# Nanobody recognition of a septum formation family protein

The target is a septum formation family protein from Demequina.

Target sequence: MRARILAPIALLGFVTTSLTGCSTIQGILEGPVLQDFEVGQCLDTDGVVSGDATQTGTIPVVDCTEAHDAEVYYVSETTDTEFDEDALYDEVKQACDDEFEDYVGVAYVDSSIYISTMFPTQDSWDVDDRQLVCLLTVDEDVTQSFAGSGL

Starting nanobody, numbered sequentially rather than by an antibody scheme: QVQLQESGGGLVQAGESLRLSCAASGGKSKIQNMGWFRQAPGKEREFVASINRLFGATYAMDFVKGRFTISRDNSKNTLYLQMNSLKPEDTAVYYCAAGPFIPFSKNLEHYHYWGQGTQVTVSS

Every structure and change in binding described here is a prediction, and none has been measured.

## CDR2 and the hydrophobic patch

The first step, L54S in the binder's CDR2, is computed to be unfavorable. L54 lies against target T45 and I59, and with serine the complex cannot be modelled reliably. A small polar side chain probably covers this patch poorly. The starting design remains the incumbent, the best so far and the basis for the next step.

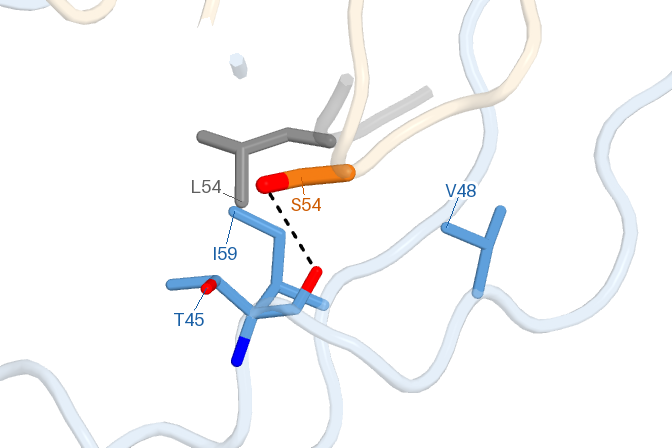
L54S beside target T45, V48 and I59, with the old side chain gray, the new one orange and target residues blue. Each close-up shows one of several predicted models, with close polar atoms joined by dashes; the description keeps to bonds found in a majority of the models.

Combining F55S in CDR2 with F101Y and H110Q in CDR3 is computed to be strongly unfavorable. In the incumbent, F55 spreads over target V48, G57, T58, I59 and M118, F101 meets target T117 and M118, and H110 rests on target Y89. Removing the F55 ring is a plausible cause, but the variant has no dependable placement and the mutations cannot be separated. None is kept.

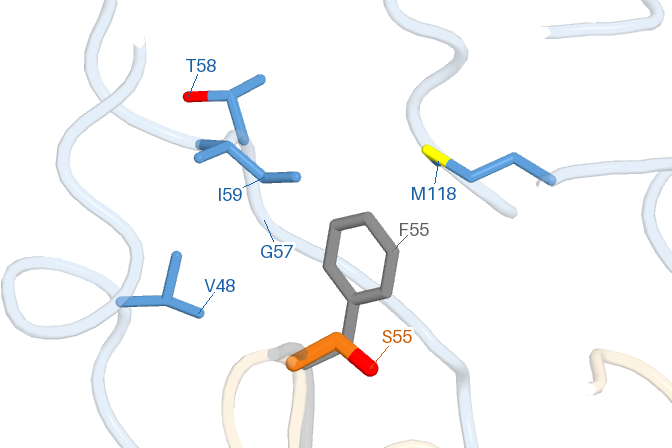
F55S, laid onto the earlier design's pose, with target V48, G57, T58, I59 and M118.

## CDR3 along the target backbone

P103T, in CDR3, is computed to be strongly favorable and enters the incumbent. Proline lies against target M118 and F119. Threonine keeps the F119 contact and adds a hydrogen bond to that residue's backbone. Binder I102 also settles against target S116, although binder K28 loses its salt bridge to target D141. Unlike proline, threonine can donate hydrogen bonds, which probably suits this accessible stretch of backbone.

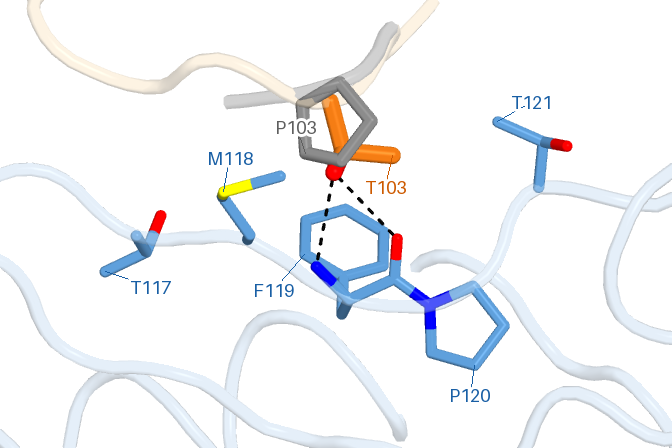
P103T with target residues T117 through T121.

## Contacts across the three loops

Together, S29N in CDR1 and F104L in CDR3 are computed to be unfavorable, so the incumbent stands. S29 hydrogen-bonds to target T137 and D139, whereas asparagine sits against target Y114, T137 and V138 without those bonds. Leucine gives up the contact of F104 with target T121 and only grazes target E85. Either loss could contribute.

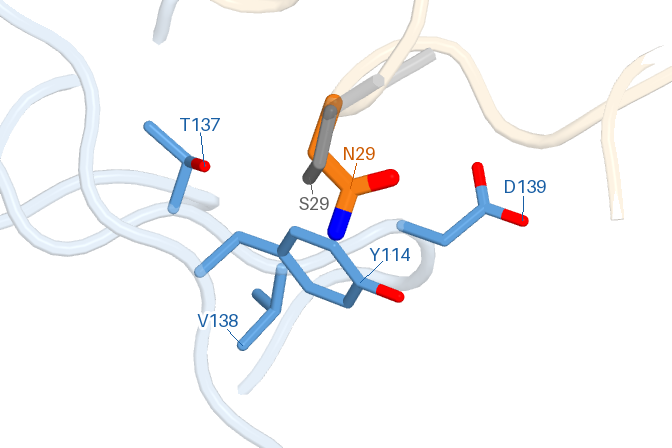
S29N among target Y114, T137, V138 and D139.

The next step pairs L54V in CDR2 with S105L in CDR3 and is computed to be strongly favorable. Both are carried forward. Valine holds target T45 and I59 but no longer reaches V48. Leucine trades serine's hydrogen bond to target E85 for packing against E85, Y89 and F119. Elsewhere, binder F55 regains target M118 and binder K106 leans on E85, while binder N107 loses its bond to target D86. Covering the aromatic surface with leucine is a likely benefit, though neither mutation is tested alone.

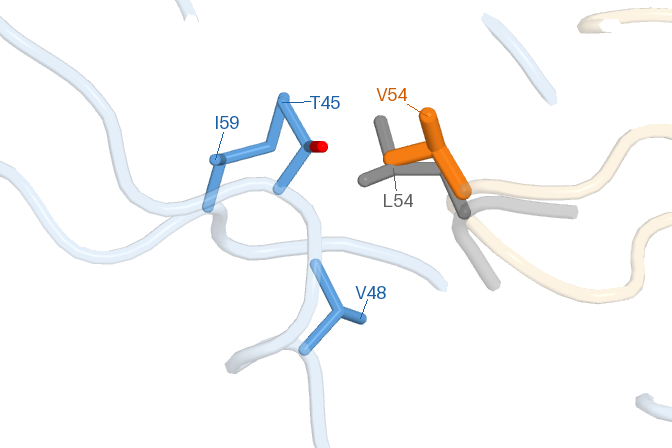
L54V next to target T45, V48 and I59.

## CDR3 and the acidic helix

N52V in CDR2, with L105F and N107W in CDR3, is computed to be strongly unfavorable, and the set is discarded. Position 52 makes no lasting target contact in either form. F105 keeps target Y89 and F119 but leaves E85, while W107 packs against and hydrogen-bonds to target D86. Binder I102, however, loses its backbone pairing with target T117, binder S29 its bond to target T137, and binder F55 its contact with target M118. The larger rings may gain local contacts at the expense of the wider fit.

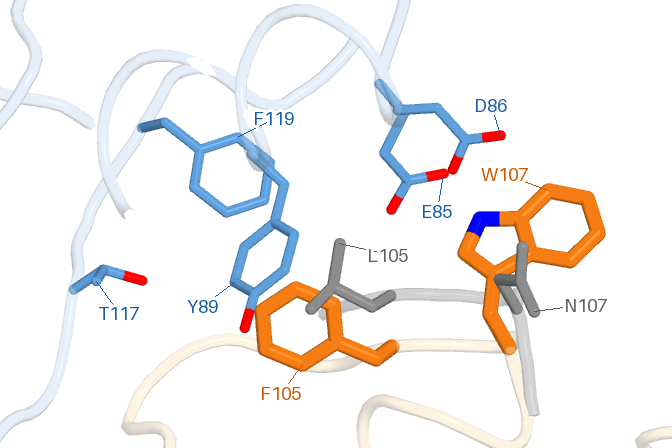
L105F and N107W with target E85, D86, Y89, T117 and F119.

K30L in CDR1, with F104Y and K106T in CDR3, is computed to be favorable and gives a new incumbent. Binder positions 30 and 104 keep their target partners, Y114 and T121 respectively. T106 preserves lysine's packing and backbone hydrogen bond to target E85 and adds a bond through its hydroxyl. That addition may explain the gain, which comes despite binder F55 leaving target M118, but the other mutations could share in it.

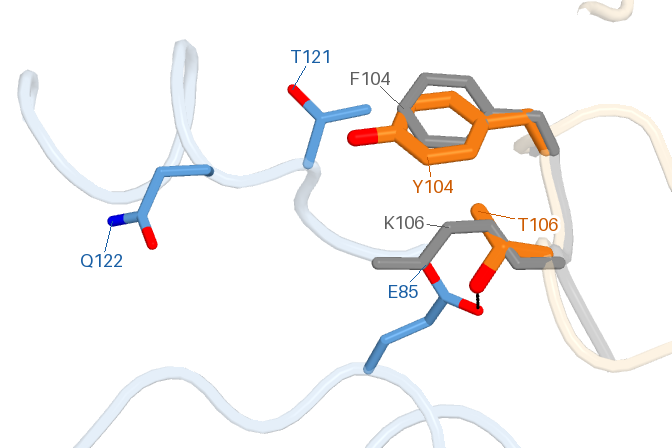
F104Y and K106T near target E85, T121 and Q122.

## The CDR2 patch and the CDR3 flank

For F55N in CDR2 plus T106S and N107S in CDR3, the change is computed to be strongly unfavorable, and none is retained. N55 touches target G57 but not the V48 and I59 side chains that phenylalanine covers. S106 still hydrogen-bonds to target E85, without threonine's packing, and S107 gains a bond to target D86. The binder shifts, and its I102 and T103 lose backbone bonds to target S116 and T117. The added polar contact apparently cannot offset these losses.

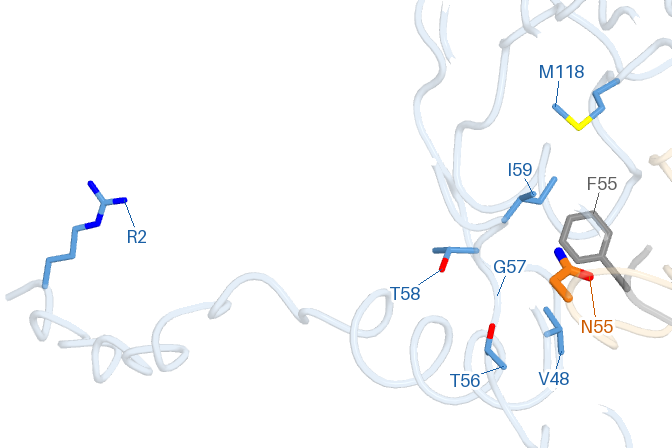
F55N with nearby target residues including V48, G57, I59 and M118.

Y104I in CDR3 is computed to be about neutral, and tyrosine stays. Isoleucine leaves target T121 and merely brushes E85 and F119. The ring's contact with T121 therefore seems to contribute little, which points to S29N as the likelier liability in its earlier pairing with F104L.

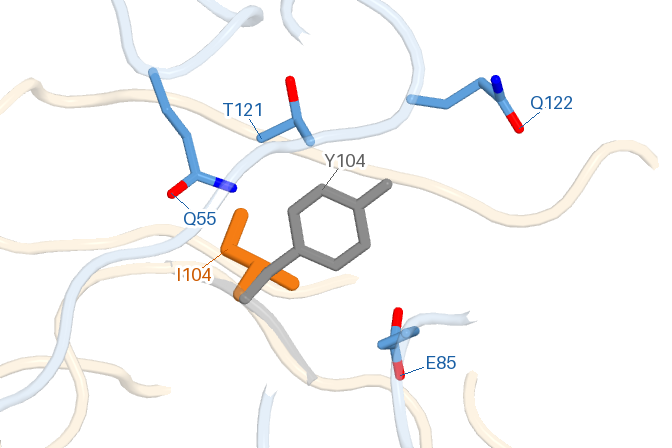
Y104I with target Q55, E85, T121 and Q122.

The neighboring CDR3 mutations Y104M and L105G are computed to be unfavorable and are dropped. Methionine finds no stable partner, and glycine loses leucine's packing against target E85, Y89 and F119. Binder T106 also stops packing against E85, although binder F101 picks up target Y89, K93 and S116. Since position 104 tolerates losing T121, the missing leucine, perhaps with glycine's added flexibility, is the more probable cause.

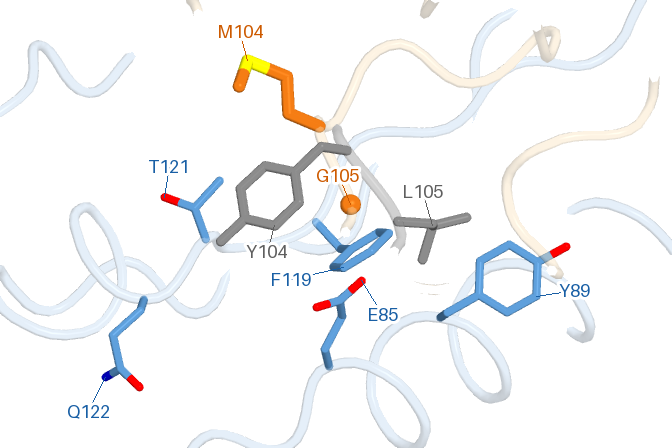
L105G and Y104M beside target E85, Y89, F119, T121 and Q122.

## CDR1 and the aspartate cluster

In CDR1, K28H is computed to be roughly neutral, leaving lysine in the incumbent. K28 forms salt bridges with target D46 and D69. Histidine instead hydrogen-bonds to D69 and the backbone of target V138, while keeping the backbone bond to target D139. Binder F55 also regains target M118. These contacts appear to compensate for the salt bridges.

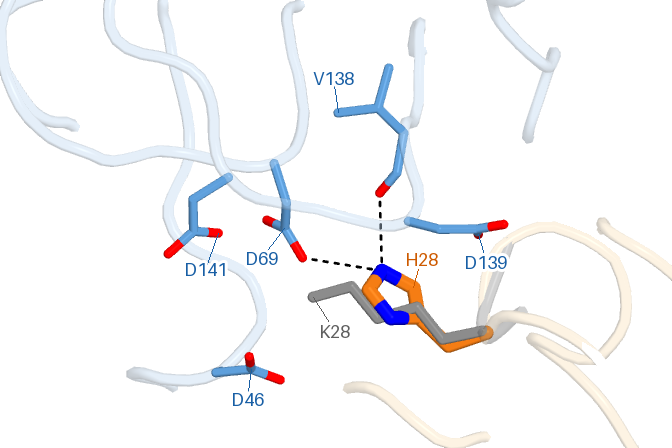
K28H among target D46, D69, V138, D139 and D141.

G27R with S29L, in the same loop, is computed to be strongly unfavorable, and neither is adopted. Where glycine hardly reaches target D139, arginine makes a salt bridge to it and a hydrogen bond to target Y114. Leucine, however, lacks the hydroxyl through which S29 bonds to target T137, V138 and D139. The binder moves, and its K28 and I102 lose backbone bonds to target D139 and S116. The site probably needs a small polar residue at position 29, although arginine may also disturb it.

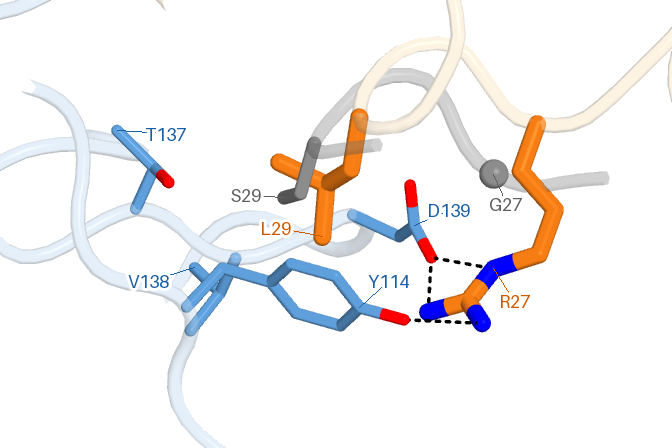
S29L and G27R with target Y114, T137, V138 and D139.

## The outer contacts and the central strand

A step combining V54F in CDR2 and T106K in CDR3 is computed to be strongly unfavorable, so the incumbent holds. Phenylalanine adds target V48 to valine's contacts, while lysine removes the hydroxyl bond to target E85. Binder I102 and T103 lose backbone bonds to target S116 and T117, and binder S29 loses its bond to target V138. Extra bulk at position 54, weaker anchoring at 106, or both may pull the loops out of place.

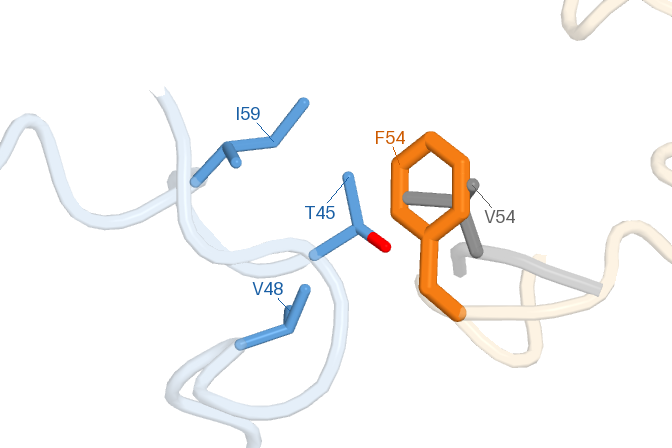
V54F beside target T45, V48 and I59.

S29R, F55W and I102P, one in each CDR, are computed to be strongly unfavorable and are set aside. No trustworthy arrangement of the complex emerges, so any explanation rests on the old contacts. Arginine removes the S29 hydroxyl, and tryptophan enlarges the ring facing target V48 and I59. Proline lacks an amide hydrogen and may disrupt the backbone bonding of binder I102 to target S116 and T117.

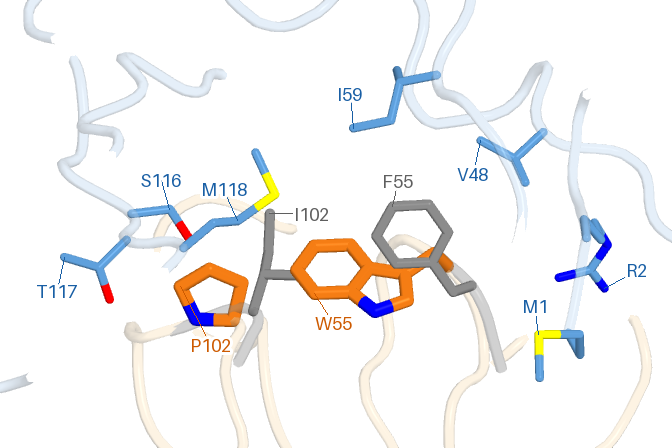
F55W and I102P, laid onto the earlier design's pose, with target residues including V48, I59, S116, T117 and M118.

With K28R and Q32N in CDR1 and H110N in CDR3, the result is computed to be strongly unfavorable, and the incumbent is unchanged. R28 adds a salt bridge to target D141, N110 keeps target Y89 and bonds to D86, and position 32 remains marginal. Binder F55 regains target M118, but binder I102 and T103 lose backbone bonds to target S116 and T117. The local contacts do not explain the outcome, though the weakened strand pairing might.

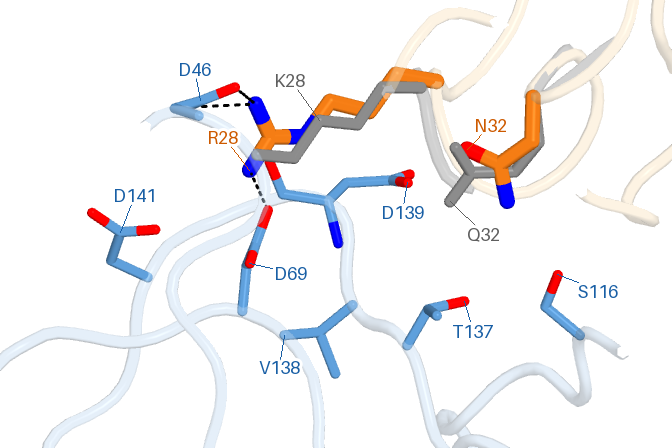
K28R and Q32N with target residues including D46, D69, S116, T137, D139 and D141.

## The whole interface

The best design carries K30L, L54V, P103T, F104Y, S105L and K106T. Relative to the start it is computed to be strongly favorable, and its interface is predicted with confidence.

Final sequence: QVQLQESGGGLVQAGESLRLSCAASGGKSLIQNMGWFRQAPGKEREFVASINRVFGATYAMDFVKGRFTISRDNSKNTLYLQMNSLKPEDTAVYYCAAGPFITYLTNLEHYHYWGQGTQVTVSS

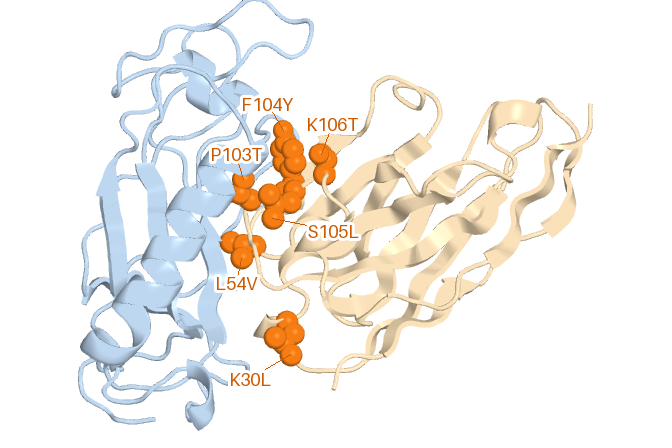
The final complex, with the target pale blue, the binder pale orange and side chains that differ from the start as orange spheres.

The predictions favor a CDR3 whose backbone, at P100, I102 and T103, hydrogen-bonds to the target strand at S116 and T117. Threonine at 103, which also bonds to the backbone of target F119, is the only gain traced to a single mutation. Beside it, the favored design places leucine at 105 against target Y89 and F119, threonine at 106 against target E85, and H110 on Y89. Position 104 accepts tyrosine or isoleucine.

In CDR2, the predictions favor a medium-sized aliphatic residue at 54 and phenylalanine at 55 over target T45, V48 and I59, while binder R53 pairs with target D46 and D69. In CDR1, they favor serine at 29 for its hydrogen bonds and either lysine or histidine at 28 facing the aspartates, with L30 resting on target Y114.

They argue against small polar residues on the CDR2 patch and, on the evidence of combined mutations, against larger residues at 29, glycine at 105 and aromatic rings at 54 or 105. Above all, added side-chain contacts are not predicted to pay when they come with a loss of backbone bonds between CDR3 and the target strand.